An arginine juts from a strand of our target, the UPF0235 protein GW769_09940, offering both a long flank to pack against and a charged tip that donates hydrogen bonds. Around it lies the site our nanobody is designed to cover.

The target sequence is: MKLTEHNNKVRLLVKLTPSASQNKLVSLEEDLLGEVILKAMVTVVPEKGQANKALIKLFSKSLNLPKSAFEIVRGELSRTKLFEIDCTAKELLQKFQSLKLP

The starting nanobody is: EVQLVESGGGLVQPGGSLRLSCAASGFTISIYLMAWFRQAPGKEREFVAESWRGGSPDYGASVVGRFTMSRDDSKNTVYLQMNSLRAEDTAVYYCAAYTVDPRLEGSEYWGQGTLVTVSS

The two are predicted to dock like this:
Amino acid sequence: MKLTEHNNKVRLLVKLTPSASQNKLVSLEEDLLGEVILKAMVTVVPEKGQANKALIKLFSKSLNLPKSAFEIVRGELSRTKLFEIDCTAKELLQKFQSLKLP
Amino acid sequence: EVQLVESGGGLVQPGGSLRLSCAASGFTISIYLMAWFRQAPGKEREFVAESWRGGSPDYGASVVGRFTMSRDDSKNTVYLQMNSLRAEDTAVYYCAAYTVDPRLEGSEYWGQGTLVTVSS
């Protein structure tokens, strides 16, 4: 699985499920076209950007990176979002492997 | 020039149906995430539906089971079939597109909107 770097940061697709039963990183998947997608869920509602804030908090805690390392570059209002993460691809893959995501 | 043009809005009674279309030009929708949003007066723009290539569409909680999104890549067009309409569905409906390919520079594009009014 190969993560895309852009300007020395990782760009990653994230599919967010708001209003879920728990806050969780669900899976890291690669589709047939090579697109890597991180699926996540948060318990908060999507209104007023609450789900996005909860998602960044979940990322920060789970990946041990400051909240400022995470930026939504496209799709802020959508379920599928493009994130930019201030971390190397190698380092981020190691963090995902230690979480043992499916 | 990139354009998204919504059509199909209008006045409909509660319980009725409408079909919205969004015709895209200047890009090919097959590699874009296509989405519908709506904005009622005095409210934030609300997520309605999205379609990312080969997958099933996702829907907002307020419309799931009543609205169906589809795409026709050969016509470069997306649709929103709205059934069992309610007064609270009254809003301007917007089509949006963005590439989710992390390797591409890109923008988020929005249409001008089409008004749907649900009233007796």

Numbering runs sequentially along each chain and follows no antibody scheme. All structures and effects on binding here are computed, so treat them as plausible guesses rather than measurements.

That arginine is the target's R74, and the binder's CDR3 lies against it. CDR2 and the framework meet the target's stretch from L77 to T80. Each candidate is compared with the parent sequence, the best design so far, and its changes carry forward only if it becomes the new parent.

## Candidate 1: E108N

In CDR3, E108N removes the charge from a glutamate that hydrogen-bonds to the backbone of target G75. Predicted binding is essentially unchanged. The asparagine only grazes target R74 and G75, so the lost bond probably contributes little.

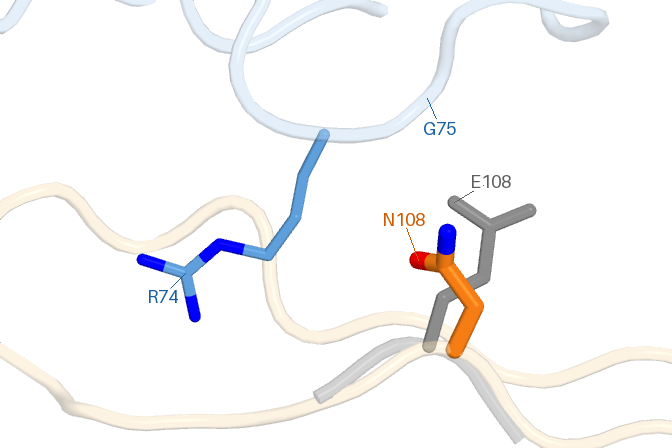
E108N beside target R74 and G75, with the old side chain gray, the new one orange and target residues blue. In every panel, a dashed line is a polar contact in that particular model; the description keeps to bonds found in a majority of the models.

## Candidate 2: L33A

The binder's L33, in CDR1, rests on target T80, and L33A trims it to a methyl group. The modelled interaction gets much weaker. Alanine makes no lasting contact, and binder Y98 loses its bond to the T80 backbone, suggesting that leucine also supports its neighbours.

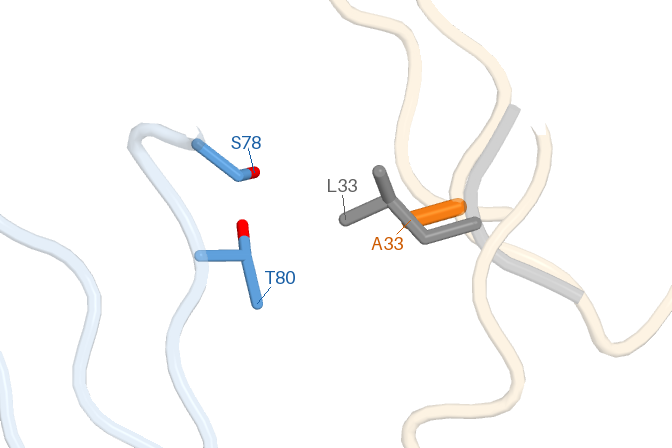
L33A beside target S78 and T80.

## Candidate 3: L33P

L33P puts proline in place of that same leucine against target T80. Predicted binding is far weaker. The nanobody cannot be placed reliably on the target, perhaps because proline distorts the local backbone.

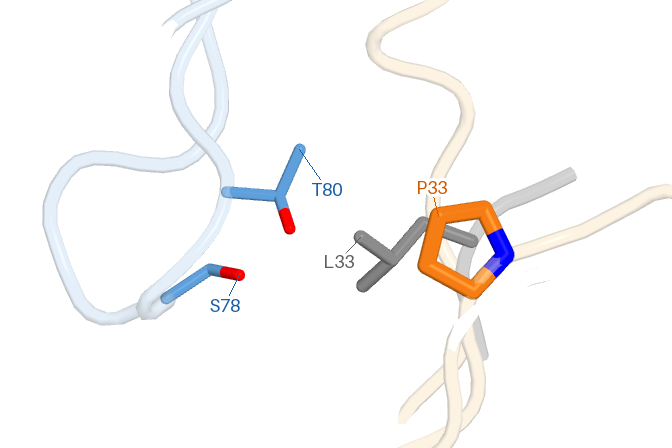
L33P near target S78 and T80.

## Candidate 4: V100L

V100L lengthens a CDR3 side chain that touches target L13. Predicted binding is improved, and this becomes the parent sequence. Leucine keeps that contact and also reaches target R74 and T80, so it probably fills space that valine leaves open.

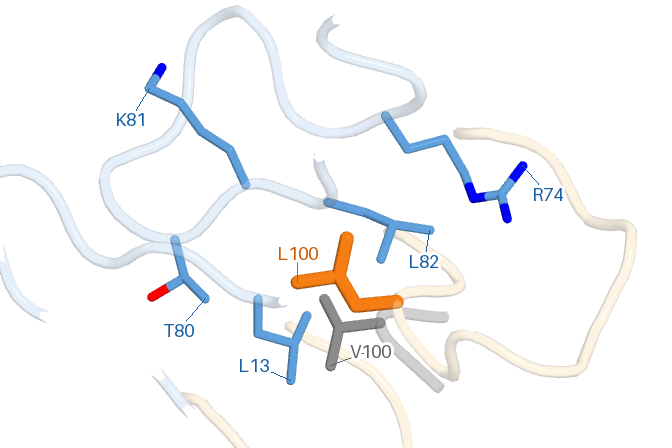
V100L among target L13, R74 and T80.

## Candidate 5: R103D+G106R

R103D+G106R alters a CDR3 arginine that now only brushes target T4 and E35, and a glycine whose backbone bonds to target R74. The predicted effect is strongly negative. Neither new residue makes a firm contact, and binder T99 also loses its bond to R74. A bulky replacement for glycine may disturb the loop, though either change could be responsible.

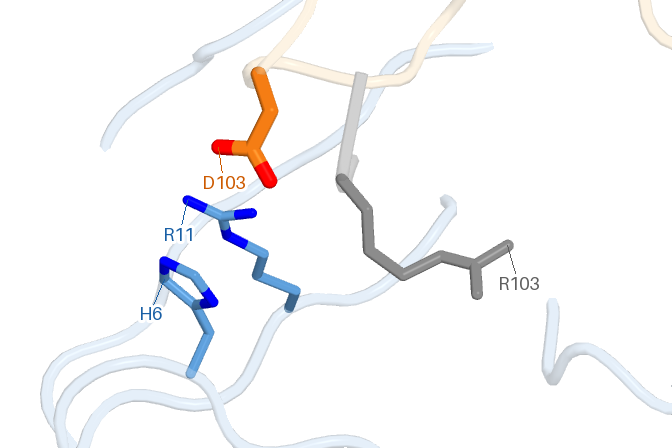
R103D near target H6 and R11, with the old binder laid onto the new pose.

## Candidate 6: Y98R+E105L

Still in CDR3, Y98R+E105L replaces a tyrosine lying on target G75 and a glutamate bonded to target H6. This candidate is predicted to bind much worse. The arginine keeps G75 and bonds to target S78, but leucine cannot hydrogen-bond to H6. That loss may matter, as may extra positive charge near target R74.

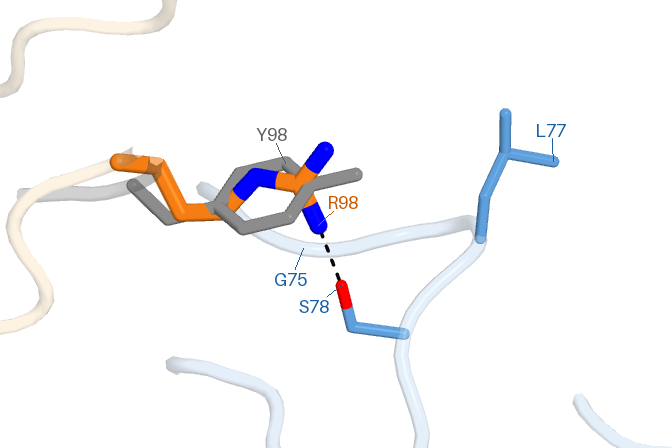
Y98R beside target G75, L77 and S78.

## Candidate 7: L100Y+S107E

L100Y+S107E enlarges the leucine touching target L13, R74 and T80, and puts a charge where serine skims R74. Predicted binding is reduced. Glutamate stays peripheral, while tyrosine reaches further and bonds to the target backbone at G75 and T80. However, binder L33, D58 and T99 lose contacts, so the ring may be displacing its neighbours.

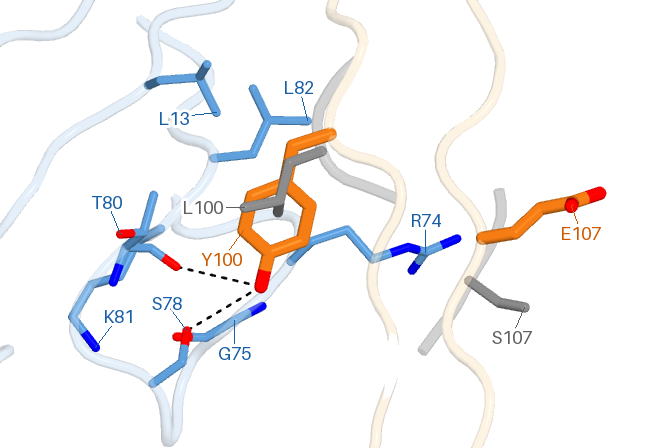
L100Y+S107E with target L13, R74, G75 and T80.

## Candidate 8: L33F+Y59L

L33F+Y59L changes the binder's leucine on target T80 and a CDR2 tyrosine in faint contact with target R79. The modelled interaction gets weaker. Phenylalanine touches target S78 as well as T80, and L59 remains marginal. The ring may fit less neatly, but we cannot separate the two effects.

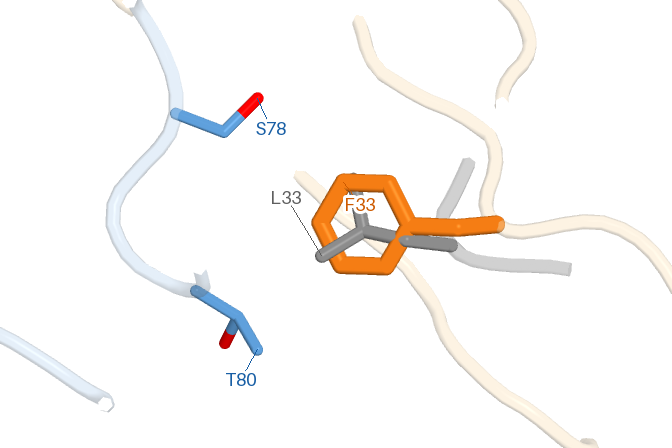
L33F against target S78 and T80.

## Candidate 9: E50R+D101T

Consider E50R+D101T. In CDR2, E50 hydrogen-bonds to the backbone of target R79 and T80 and to the T80 side chain, while CDR3's D101 sits near the like-charged target E35. Predicted binding is sharply reduced, and no dependable arrangement of the complex emerges. Arginine cannot accept glutamate's hydrogen bonds, which plausibly outweighs any relief from repulsion.

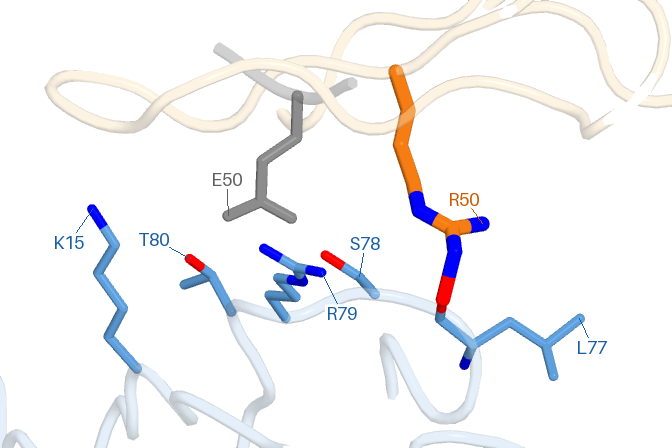
E50R near target K15, R79 and T80.

## Candidate 10: E50S

E50S, on its own, shortens the glutamate bonded to target R79 and T80. The predicted effect is strongly negative. Serine merely brushes target S78, and those bonds disappear. A polar group alone seems insufficient without glutamate's reach and charge.

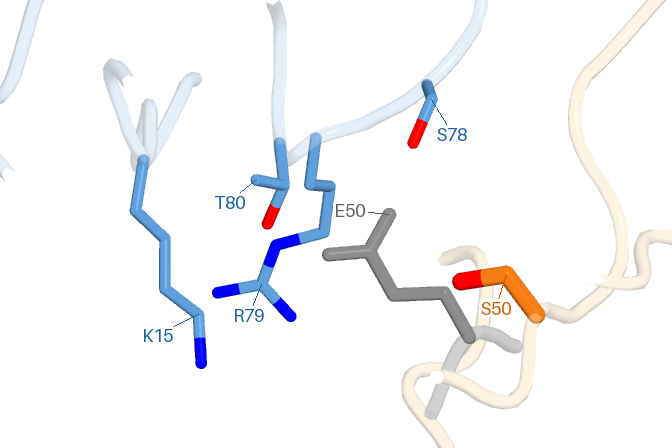
E50S near target S78, R79 and T80.

## Candidate 11: S107Y

S107Y adds a ring where a CDR3 serine hardly meets target R74. Predicted binding stays about the same. Tyrosine makes equally little contact, which suggests that this side chain lies outside the packed interface.

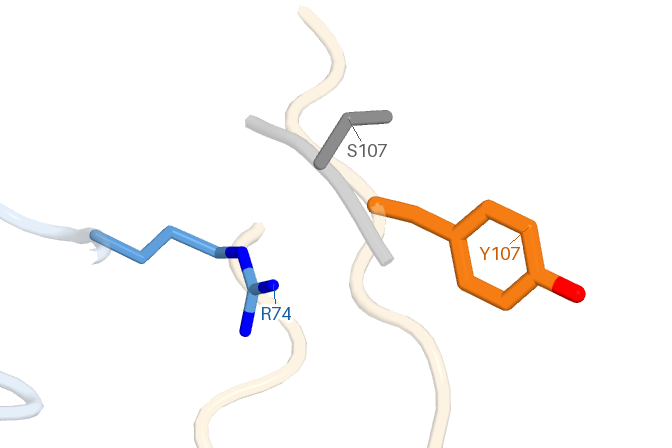
S107Y beside target R74.

## Candidate 12: R53L

R53L replaces a CDR2 arginine that forms a salt bridge with target D31 and leans on the target's own L33. The predicted effect is roughly neutral. Leucine keeps the packing and loses the bridge, while a new one between binder D58 and target K15 may compensate.

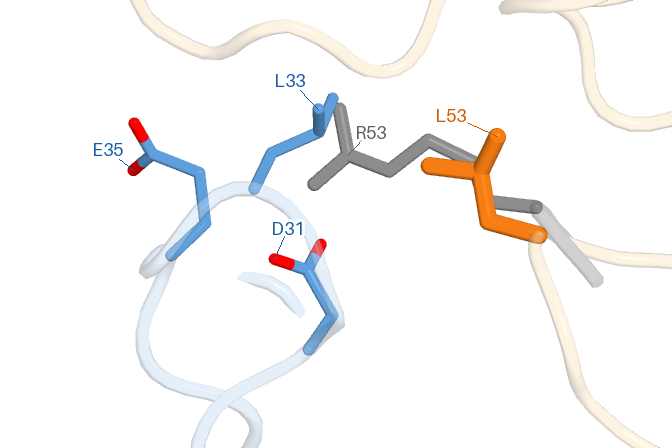
R53L near target D31, L33 and E35.

## Candidate 13: L100I+L104D

L100I+L104D changes two CDR3 leucines, the first touching target L13, R74 and T80, the second bonding to R74 through its backbone. Predicted binding is weaker. Isoleucine no longer reaches R74, and the backbone of D104 bonds to target R11 instead. Looser packing around R74 could explain this, though neither change is tested alone.

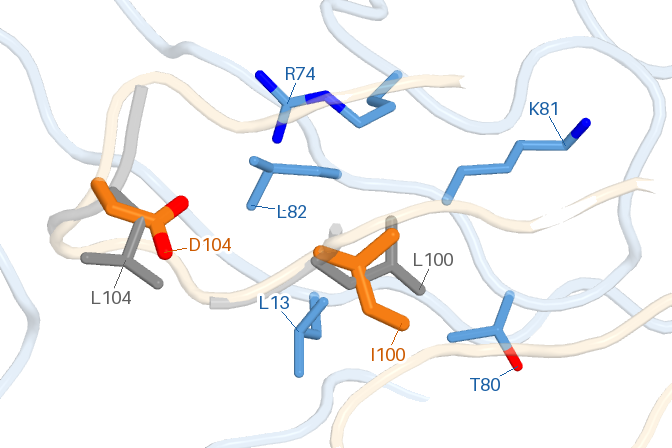
L100I+L104D with target L13, R74 and T80.

## Candidate 14: L33I

L33I simply moves the branch point of the binder side chain resting on target T80. The candidate is predicted to bind far worse. Isoleucine still touches T80, so the contacts do not explain the drop. Leucine's exact shape may matter.

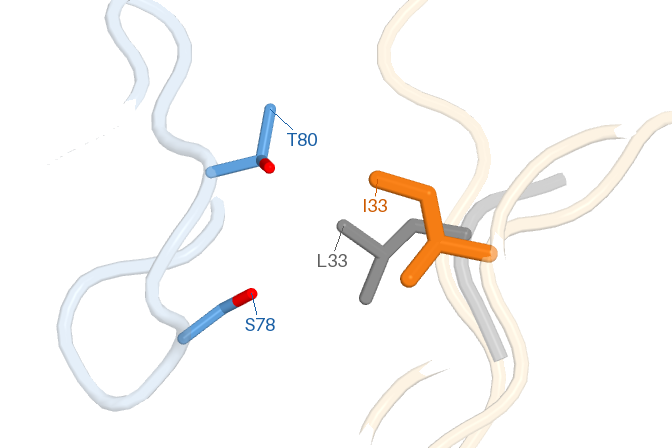
L33I beside target S78 and T80.

## Candidate 15: T99V

T99V swaps a hydroxyl for a methyl on a CDR3 residue whose backbone bonds to target R74. The modelled interaction holds about steady. Valine preserves the bond, as we might expect for a main-chain contact.

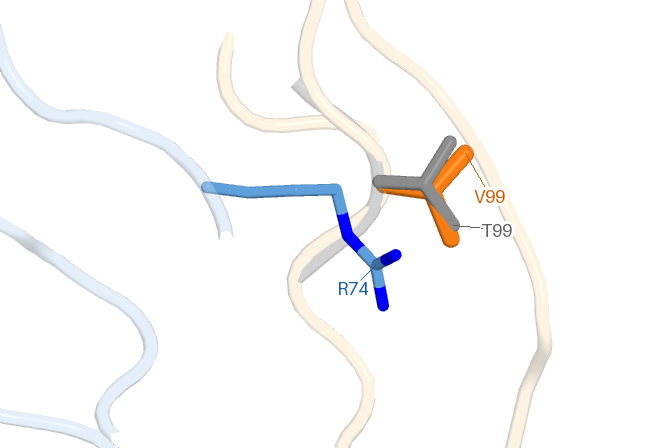
T99V next to target R74.

## Candidate 16: W52R

In CDR2, W52R replaces a tryptophan that lies against target L13 and hydrogen-bonds to target D31. Predicted binding is practically unchanged. The arginine gives up L13 and forms a salt bridge with D31 as binder R53 loses its own, so gains and losses may cancel.

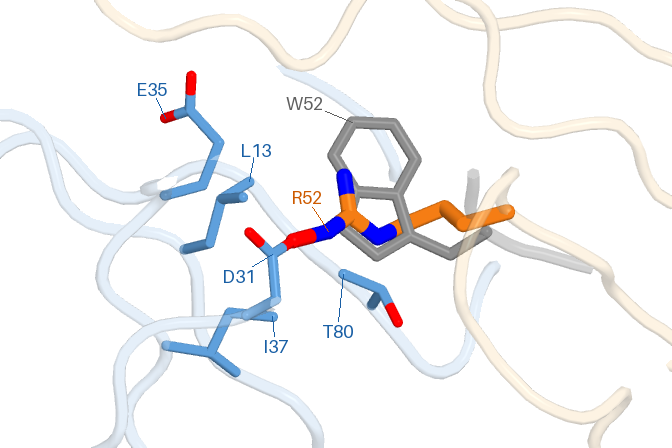
W52R among target L13, D31 and E35.

## Candidate 17: W52F+Y98L

W52F+Y98L replaces that tryptophan at target L13 and D31, along with the tyrosine on target G75. The modelled interaction gets stronger, and both changes enter the parent sequence. F52 loses the D31 bond but touches target L13 and T80, while L98 settles against target R74. Smaller nonpolar side chains may fit this patch more snugly, although the credit belongs to the pair.

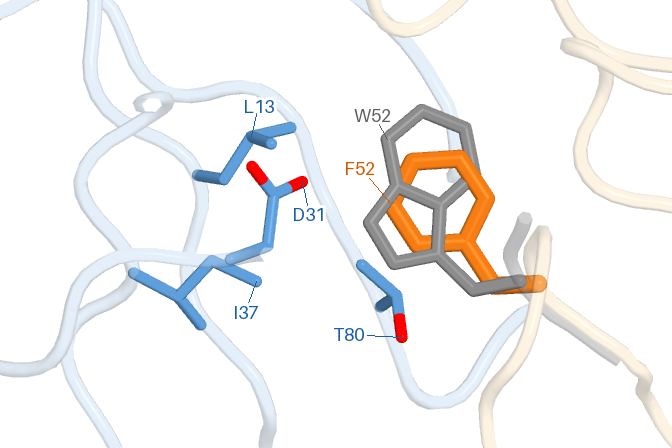
W52F among target L13, D31 and T80.

## Candidate 18: T99H+E105D

T99H+E105D changes the threonine whose backbone bonds to target R74 and shortens the glutamate bonded to target H6. The predicted effect is positive, so the parent sequence takes both. H99 and D105 make the same bonds as their predecessors, leaving the gain unexplained by contacts and impossible to assign to either.

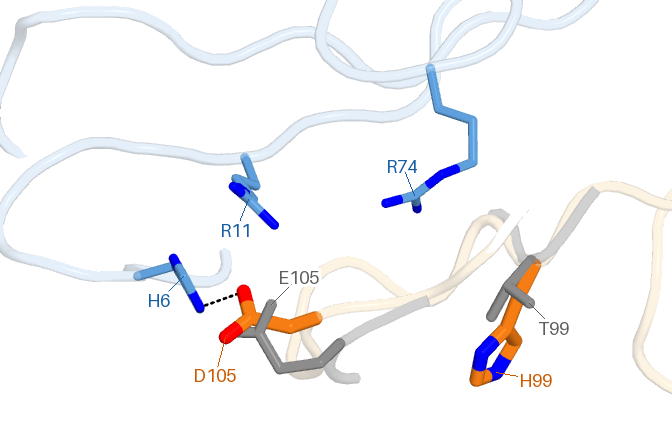
T99H+E105D with target H6, R11 and R74.

## Candidate 19: L100M

L100M puts a flexible chain in place of the leucine against target L13, R74 and T80. Predicted binding is about the same, and leucine stays. Methionine additionally reaches target K81 and L82, but the cost of ordering its chain may offset that.

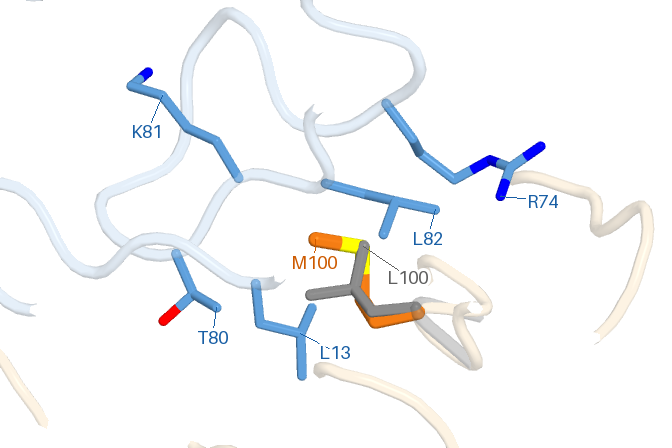
L100M among target L13, R74, T80, K81 and L82.

## What this target wants

The best design is candidate 18, which carries W52F+Y98L+T99H+V100L+E105D and is predicted to bind far better than the start, with a confidently modelled interface.

Its sequence is: EVQLVESGGGLVQPGGSLRLSCAASGFTISIYLMAWFRQAPGKEREFVAESFRGGSPDYGASVVGRFTMSRDDSKNTVYLQMNSLRAEDTAVYYCAALHLDPRLDGSEYWGQGTLVTVSS

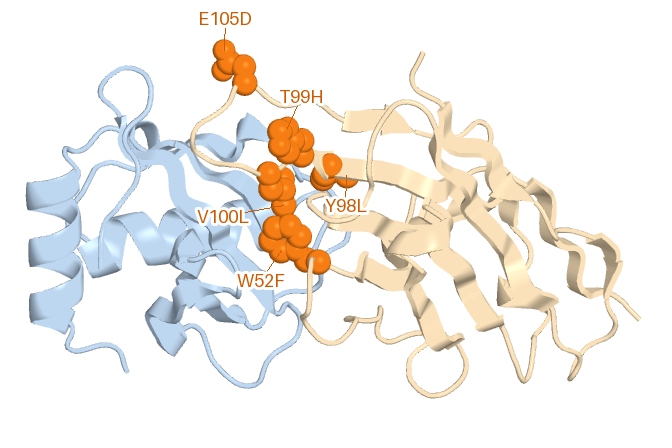
The final complex, with the target pale blue, the binder pale orange and side chains that differ from the start as orange spheres.

The predictions favor a binder built around target T80. Glutamate at binder position 50 supplies hydrogen bonds there, and leucine at 33 supplies packing that even isoleucine fails to replace. The patch spanning target L13, T80 and the flank of R74 suits moderately sized nonpolar side chains: leucine or methionine at 100, and phenylalanine at 52 paired with leucine at 98.

Around this core, the favored design bonds to target R74 through the backbone at 99 and 106, and to target H6 through an acid at 105. Framework F37 and F47, never varied, cover the target loop from L77 to R79. Binder positions 53, 107 and 108 tolerate the single changes tried.

The predictions argue against replacing binder E50 or L33 and, less certainly because these changes come in pairs, against tyrosine or isoleucine at 100 and arginine at 98 or 106. Extra contacts alone do not ensure stronger predicted binding, so check what each new side chain costs its neighbours.